Substitutions in a minibinder against a Pseudomonadota antitoxin

The target was an antitoxin from Pseudomonadota.

Target sequence: MLTINLKDAKAKFSSMVNEAMNGEVVTITRHGKPVAALVSVDVAEAVRQSMQSKPPGLVHYLKTFPGDSPIGRNPQPSRPVEL

Starting binder sequence: SPPDDGPLTDDDPDLLDLVRDFLRWAKDTAKKLPPGKRASAVLMLSLPDGKPFSARFRRHARRMAAAAMREAGSRLDVVVEEHEIAVILTANIN

This is the structural model for those sequences.
């Protein structure tokens, strides 16, 4: 897990995103408090399953993924913001 | 009900900047990604102590997302809820 404050996250955005796409959990803080996280989609699903407790928005999003194939499928017909 | 133009909290502008930076990166990545290359990332936001996002914050996030989704198509999704915002790029599905 990598922790970075919001100011540094903005300055090092490309590096931070690359870490997340490589499987790192990047936690972003503001005034010492976590306010954001950047992860790959695969890591987000794995974290959700391991904790058995998950944010409602991420659960909703993951339920709309077509077929859970990581590549080769045209994406979602579902609309995540209707409600 | 909260006013449309009410003041943002001290953290709201910096968080909106982060959302904007991620959306810009995701849009550019979706446009430039070669065939067969994958890019998959989620930016998740939540406030400390279970505090919900204001309606004004959520409205701003939705507006930025709508603009980015018009350019990135189905590779970019945004979920905006009272306690969580998730911005998802799935540019690995070509």
């Amino acid at each position: 897990m990598l922790t970075i404050n919001l100011k540094d996250a903005k300055a090092k955005f490309s590096s931070m995103v690359n870490e997340a796409m490589n499987g790192e959990v990047v936690t972003i803080t503001r005034h010492g408090k976590p306010v954001a996280a950047l992860v790959s989609v695969d890591v987000a699903e794995a974290v959700r399953q391991s904790m058995q407790s998950k944010p409602p928005g991420l659960v909703h999003y993951l339920k709309t993924f077509p077929g859970d194939s990581p590549i080769g499928r045209n994406p979602q017909p579902s609309r995540p913001v209707e409600l | 009900s909260p006013p449309d133009d009410g003041p943002l909290t001290d953290d709201d502008p910096d968080l909106l900047d982060l959302v904007r930076d991620f959306l810009r990166w995701a849009k550019d990545t979706a446009k430039k990604l070669p065939p067969g290359k994958r890019a998959s990332a989620v930016l998740m936001l939540s406030l400390p102590d279970g505090k919900p996002f204001s309606a004004r914050f959520r409205r701003h996030a939705r507006r930025m997302a709508a603009a980015a989704m018009r350019e990135a198509g189905s590779r970019l999704d945004v979920v905006v809820e009272e306690h969580e915002i998730a911005v998802i790029l799935t540019a690995n599905i070509n």

All structures and changes in binding described here were predicted computationally, not measured at the bench.

1. Against the starting design, Val42Ile, Leu45Phe and Val78Arg were predicted to leave binding essentially unchanged. In the binder's first strand, Ile42 kept the backbone hydrogen bond to target Val39 and the contact with Val41, and added packing against Val39. Phe45 settled on target Ala36, which leucine had only grazed, while position 78 in the second strand stayed clear of the interface. The pose shifted, and the starting design remained the current lead.

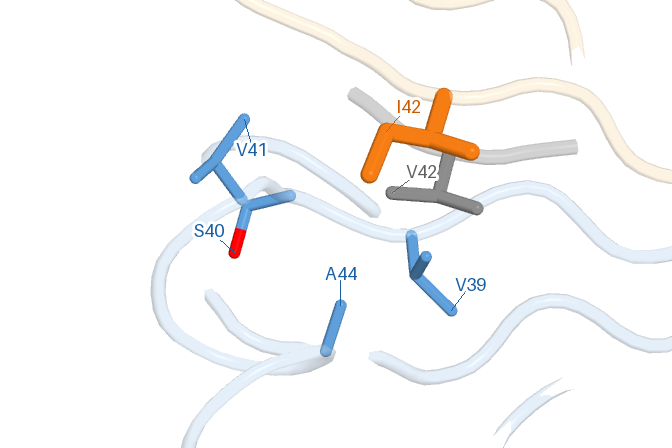
Val42Ile is shown with the old side chain in gray, the new one in orange, and target Val39, Ser40, Val41 and Ala44 in blue. The close-ups each come from a single predicted structure, whose polar contacts are dashed; the description keeps to bonds found in a majority of the models.

2. Carrying Asp21Leu, Ser46Arg, Arg63Glu and Val79Arg, the binder formed a stronger predicted interaction than the current lead. In the first helix, Leu21 kept the contact with target Phe13 and added Lys10, and a hydrocarbon side chain plausibly suited that aromatic neighbor better than a carboxylate. Arg46 preserved the first strand's backbone bond to target Val35, and Glu63, in the second helix, made no lasting contact. The binder shifted, with position 79 leaving target Tyr61 and binder Met44 leaving target Leu58. No substitution could be credited individually, and all four were carried forward.

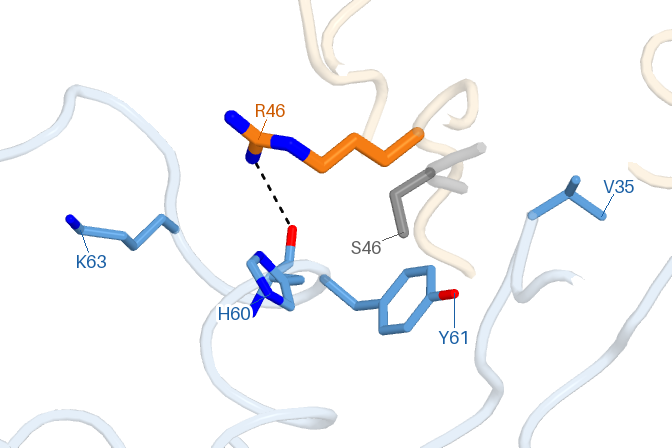
Ser46Arg is shown with target Val35, His60, Tyr61 and Lys63.

3. In the predictions, Leu18Pro appeared neutral for binding. Leu18, in the first helix, had rested against target Leu6, Phe13 and Ile28; proline kept Leu6 and exchanged the others for Ala36. Nearby, binder Asp14 switched its salt bridge from target Lys10 to Arg30. Proline usually disturbs a helix, and the contacts did not fully explain why it was tolerated. The current lead was kept.

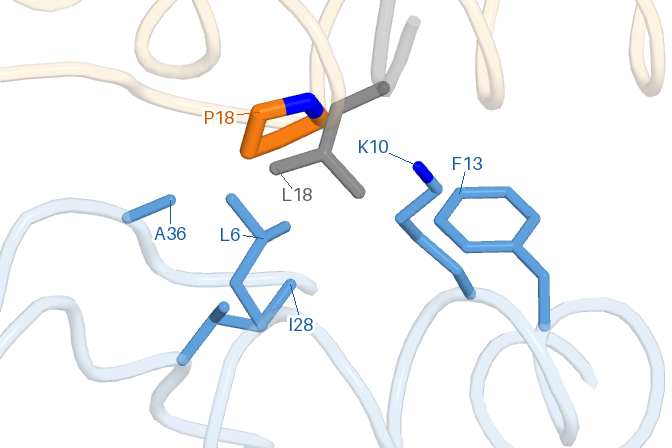
Leu18Pro is shown among target Leu6, Phe13, Ile28 and Ala36.

4. Relative to the current lead, Ser40Phe, Asp49Gln, Arg79Tyr and Glu81Leu were predicted to make a poorer binder. The pose changed, and first-strand position 40 moved from target Val41 to Met21. The uncharged Gln49 gave up a loop salt bridge to target Lys33. In the second strand, Tyr79 only brushed target Val59 and Leu81 found no partner, so the added hydrophobic surface may have gone largely unused. The variant was dropped.

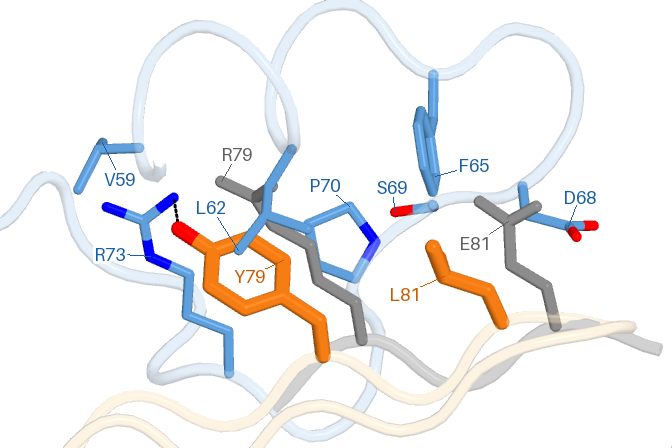
Arg79Tyr and Glu81Leu are shown with target Val59, Leu62 and Phe65, with the old binder superposed on the new pose.

5. With Leu15Glu, Leu18His, Arg38Gly and Leu43Ser, the modelled interaction was far weaker than that of the current lead, and the binder could not be placed reliably. Binder Leu15 had covered target Val35, Leu18 the patch around target Phe13, and Leu43 target Leu38, whereas the binder's loop residue Arg38 had scarcely reached the target. Making the three leucines polar probably stripped away hydrophobic packing, although their separate effects were unresolved.

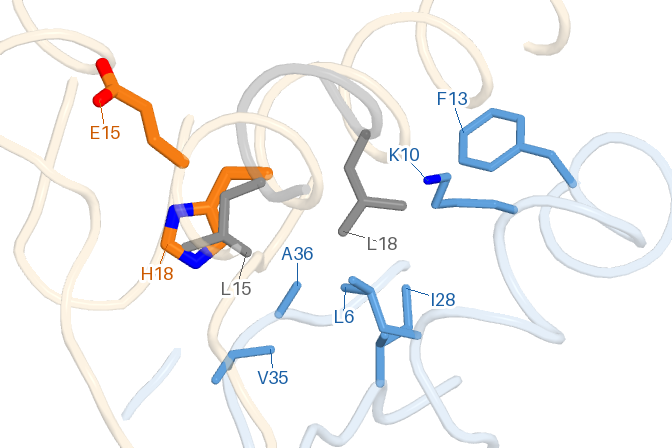
Leu18His and Leu15Glu are superposed on the earlier pose, with target Leu6, Phe13, Ile28 and Val35.

6. Ala39Trp appeared to compromise predicted binding. This first-strand alanine had made only glancing contact with target Met21, and tryptophan packed against it. However, the binder shifted, and its Asp49 lost the salt bridge to target Lys33. The indole may have reached Met21 at the expense of the overall fit, and it was not retained.

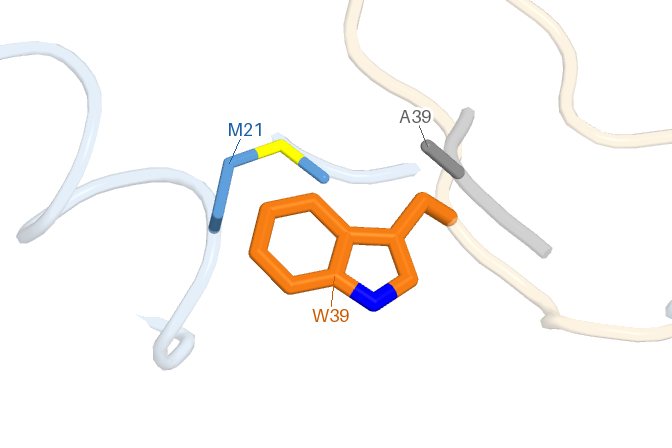
Ala39Trp is shown beside target Met21, with the old binder superposed on the new pose.

7. Compared with the current lead, Leu18Lys, Phe22Ser and Trp25Phe were predicted to give a much poorer binder. No dependable pose emerged. All three lay on the binding face of the first helix, where, alongside Leu18, Phe22 had contacted target Phe13 and Leu38, and Trp25 had contacted target Val17 and Met21. Introducing a charge and shrinking two aromatic side chains likely spoiled the match to this nonpolar surface.

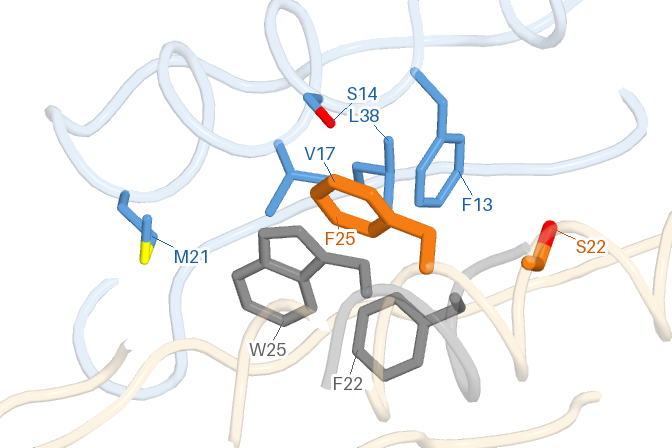
Trp25Phe and Phe22Ser are superposed on the earlier pose, with target Phe13, Val17, Met21 and Leu38.

8. Bearing Leu18Lys, Ala41Gly, Arg46Phe and Glu81Lys, the binder made a far weaker computed interaction than the current lead, and its position was uncertain. Lys18 again put a charge where leucine had met hydrophobic target residues. Gly41 may also have loosened the first strand, in which Arg46 had hydrogen-bonded to the backbone of target Val35. Binder Glu81 had held no stable contact to lose.

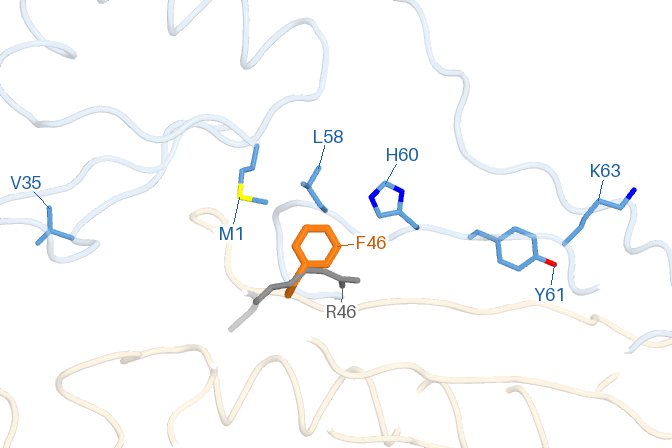
Arg46Phe is shown with target Val35, Leu58, His60 and Tyr61.

9. As modelled, Leu15Pro appeared to weaken binding. Leu15, early in the first helix, had lain against target Val35, whereas proline made no persistent contact. The lost packing, the backbone constraint imposed by proline, or both could have been responsible. Leucine stayed in the current lead.

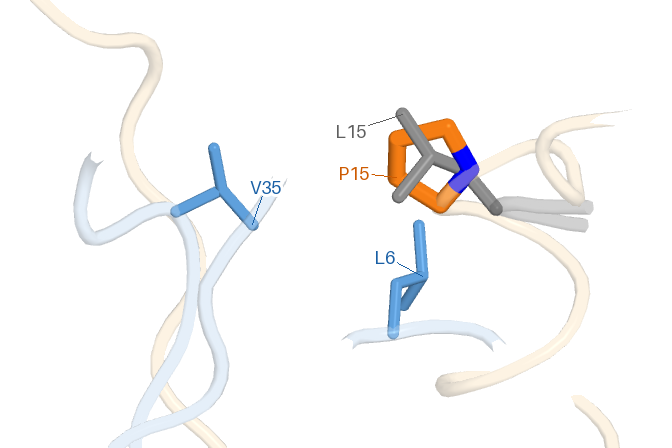
Leu15Pro is shown with target Leu6 and Val35.

10. Against the current lead, Asp17Trp was predicted to leave a far poorer binder. Asp17, in the first helix, had both packed against target Lys10 and formed a salt bridge with it. Tryptophan preserved the packing but could not pair with the charge, and a new bridge from binder Asp14 to target Arg30 did not compensate. This single substitution suggested that the carboxylate mattered, though the bulk of the indole may have contributed.

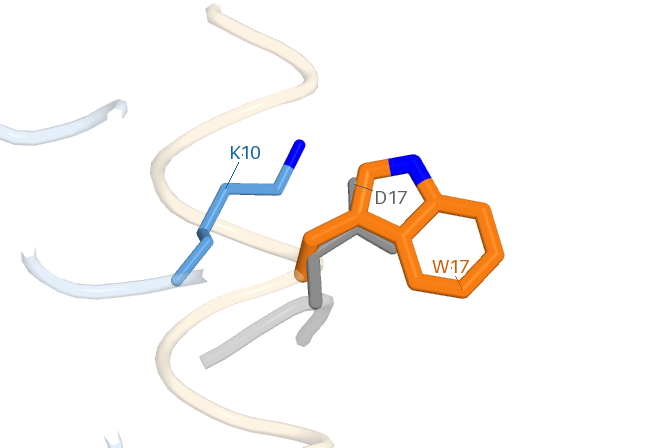
Asp17Trp is shown beside target Lys10.

11. Carrying Leu15Thr, Leu43Phe and Leu45Trp, the binder formed a predicted interaction that roughly matched that of the current lead. Thr15 let go of target Val35, while Phe43 kept target Leu38 and both new aromatics in the first strand reached target Ala36. In the shifted pose, binder His83 and Ile85 met target Val59 and Lys63, respectively, but contacts with Lys33 disappeared. Gains and losses may have cancelled, and the variant was not adopted.

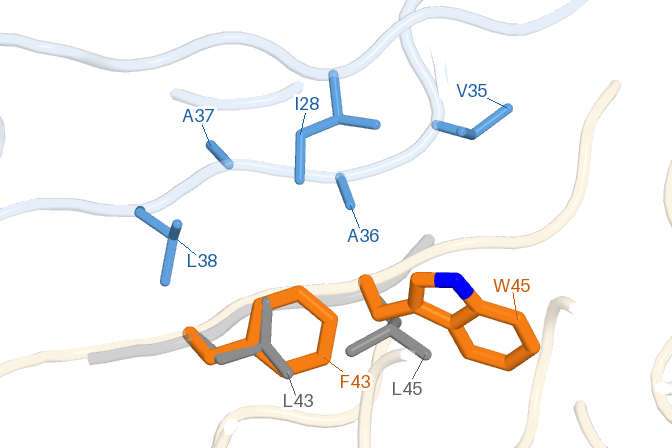
Leu43Phe and Leu45Trp are shown with target Ile28, Val35, Ala36 and Leu38.

12. Met44Leu appeared to have little effect on computed binding. Although the pose moved, this first-strand position kept its backbone hydrogen bond to target Ala37. A main-chain bond can be made equally by either residue, which probably explained the tolerance. The current lead retained methionine.

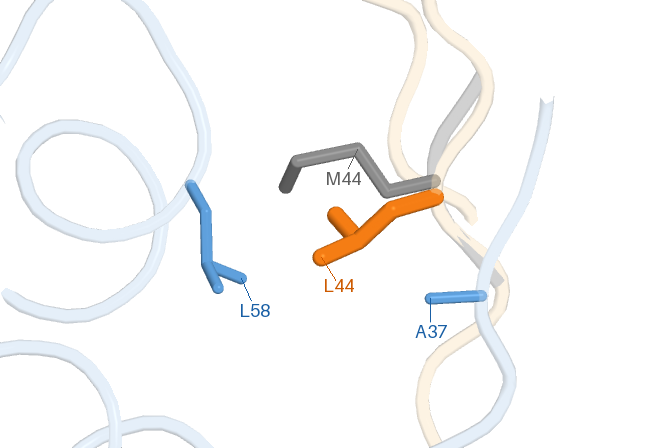
Met44Leu is shown with target Ala37 and Leu58, with the old binder superposed on the new pose.

13. Ser40Glu was predicted to make a better binder than the current lead. Glutamate lay against target Val41, as serine had, and formed no salt bridge. Elsewhere, binder Leu8 gained contact with target Val35, while binder Pro48 and Asp49 disengaged from target Lys33. The local contacts did not account for the improvement. This variant became the current lead.

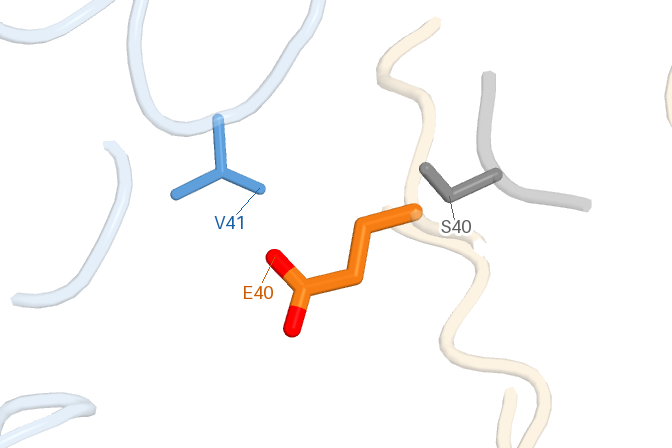
Ser40Glu is shown beside target Val41.

14. With Arg79Ser, the modelled interaction was about as strong as that of the current lead. Neither residue at this second-strand position engaged the target consistently, so removing the long, charged side chain presumably cost the interface little. Arg79 was kept.

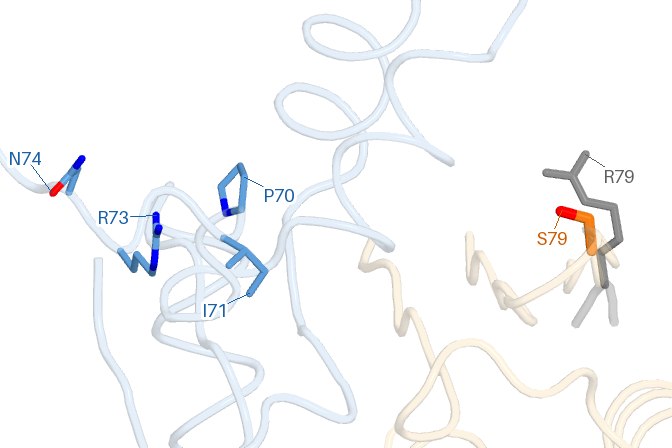
Arg79Ser is shown with target Pro70, Ile71, Arg73 and Asn74.

15. In the predictions, Glu40Ser, Met44Ile and Asn92Arg together appeared to boost binding. The restored Ser40 only skimmed target Met21 and Val41, and Arg92, in the third strand, just reached target Val41. Ile44 maintained the backbone bond to target Ala37, and its β-branched side chain may have favored the strand conformation. As the pose adjusted, binder Pro48 regained target Lys33 and binder Leu8 left target Arg30 and Val35. The gain could not be assigned to one substitution, and all three passed into the current lead.

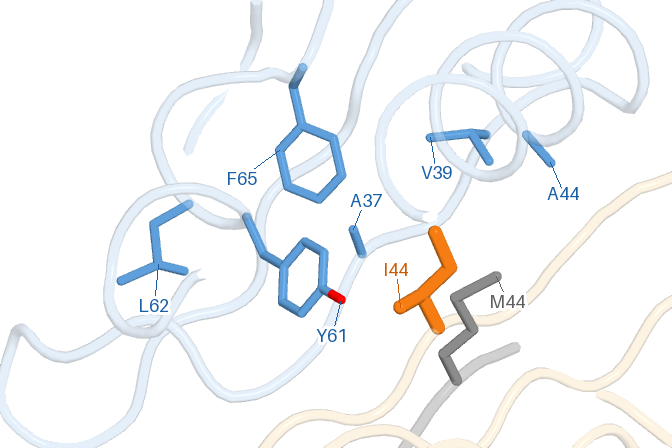
Met44Ile is shown with target Ala37, Val39, Tyr61, Leu62 and Phe65.

16. Relative to the current lead, Leu18Phe was predicted to produce a much poorer binder. The ring retained target Leu6, Phe13 and Ile28 and also reached Ala9, Lys10 and Met16. Yet the binder moved, and its Asp14 lost packing with target Leu6, its Val42 lost packing with target Val39, and its Glu81 lost a salt bridge to target Arg48. The larger side chain seemed to fit only by displacing other parts of the interface.

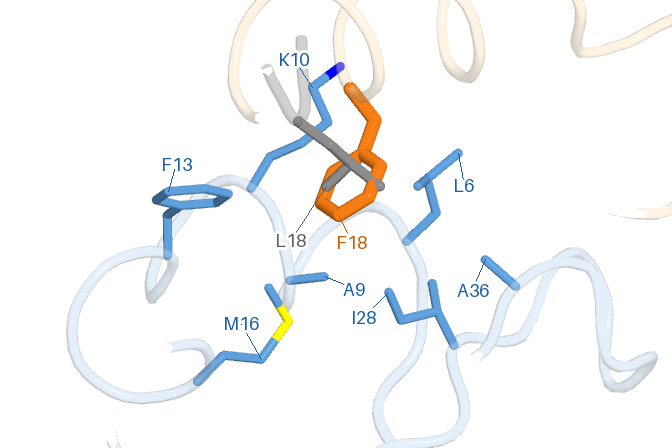
Leu18Phe is shown among target Leu6, Ala9, Lys10, Phe13, Met16 and Ile28.

17. Carrying Leu18Trp, the binder formed a far weaker predicted interaction than the current lead. Tryptophan added target Ala9 and Lys10 to the partners of leucine, and the pose shifted. Despite new contacts, including binder Trp25 with target Phe13, the binder again lost its Val42 packing with target Val39 and its salt bridge to target Arg48. This reinforced the inference that the site had limited room, and Leu18 stayed.

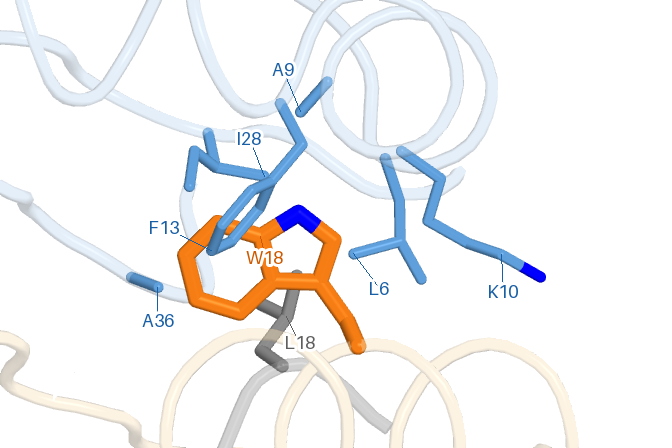
Leu18Trp is shown among target Leu6, Ala9, Lys10, Phe13 and Ile28.

18. Leu43Trp, Ile44Met, Ile85Asn and Ile88Tyr appeared to compromise modelled binding severely. Trp43 spread beyond target Leu38 onto Phe13, Met16, Ile28, Ala36 and Ala37. Meanwhile, binder Leu18 lost target Phe13 and Ile28, and binder Trp25 lost target Met21. Met44 kept the backbone bond to target Ala37, and binder positions 85 and 88 remained unengaged. The indole may have crowded the helix off its site, although Trp43 was not tested alone.

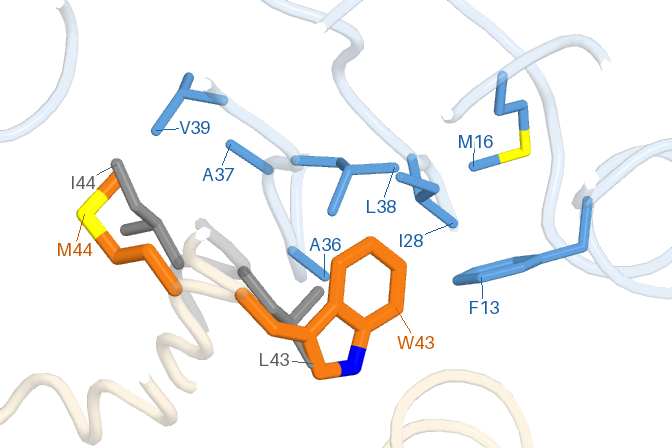
Ile44Met and Leu43Trp are shown with target Phe13, Met16, Ile28, Ala37 and Leu38.

19. Against the current lead, Leu18Gln, Leu43Met and Pro48Phe were predicted to leave a far poorer binder, with no well-defined placement on the target. Gln18 put a polar amide where leucine had met target Leu6, Phe13 and Ile28, a plausible cause. However, binder Leu43 had contacted target Leu38, and the loop residue Pro48 target Lys33 and Val35, so those substitutions may have shared the blame. None was kept.

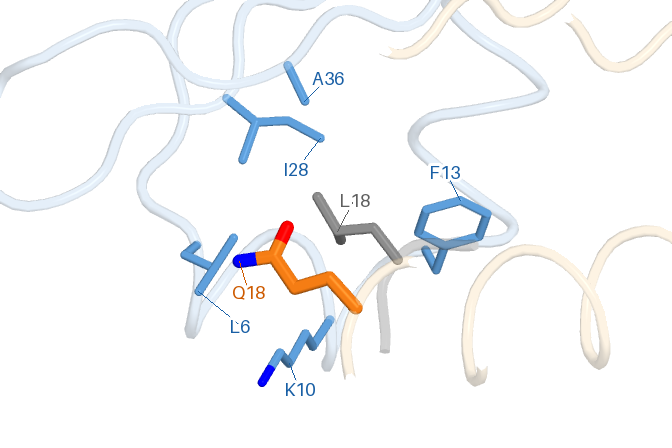
Leu18Gln is superposed on the earlier pose, with target Leu6, Phe13 and Ile28.

The best design overall was variant 15, which had a confidently modelled interface and was predicted to bind far better than the starting design. It differed from the start by Asp21Leu, Met44Ile, Ser46Arg, Arg63Glu, Val79Arg and Asn92Arg.

Final binder sequence: SPPDDGPLTDDDPDLLDLVRLFLRWAKDTAKKLPPGKRASAVLILRLPDGKPFSARFRRHAREMAAAAMREAGSRLDVRVEEHEIAVILTARIN

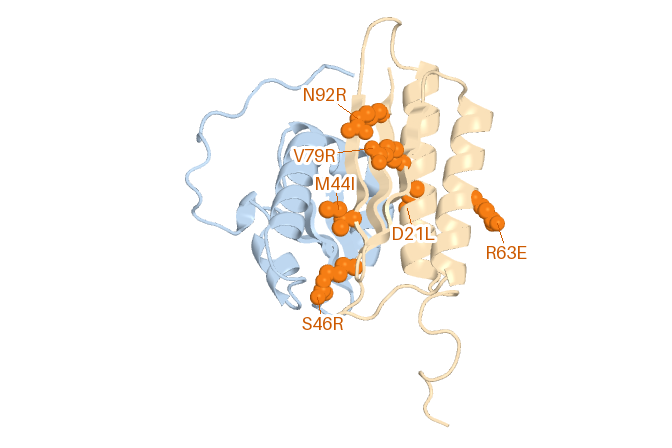
The final complex is shown with the target in pale blue, the binder in pale orange, and side chains that differ from the start as orange spheres.

For this target, the predictions favored a hydrophobic face on the binder's first helix, with Leu18, Leu21 and Phe22 gathered around target Phe13, flanked by Leu15 on target Val35 and Trp25 on target Val17 and Met21. Position 18 was best served by a nonpolar side chain of moderate size: proline was tolerated, but phenylalanine and tryptophan fared far worse, as did every combination that made it polar or charged. Acidic binder residues bordered this face, with Asp12 and Asp14 pairing with target Arg30, and Asp14 and Asp17 with target Lys10. Asp17 in particular appeared worth preserving.

The favored interface also paired the binder's first strand with a target strand, through backbone bonds from Val42, Ile44 and Arg46 to target Val39, Ala37 and Val35, respectively. Each of these positions accepted more than one side chain. Between them, binder position 43 suited leucine against target Leu38, with phenylalanine tolerated in one combination. Binder Pro48 on target Lys33 and Val35, and binder Glu81 paired with target Arg48, completed the interface. The predictions disfavored proline at binder position 15, tryptophan at 17 or 39, and, less certainly, tryptophan at 43. Overall, they favored side chains that let the helix and strand sit on the target together over larger ones that simply touched more of it.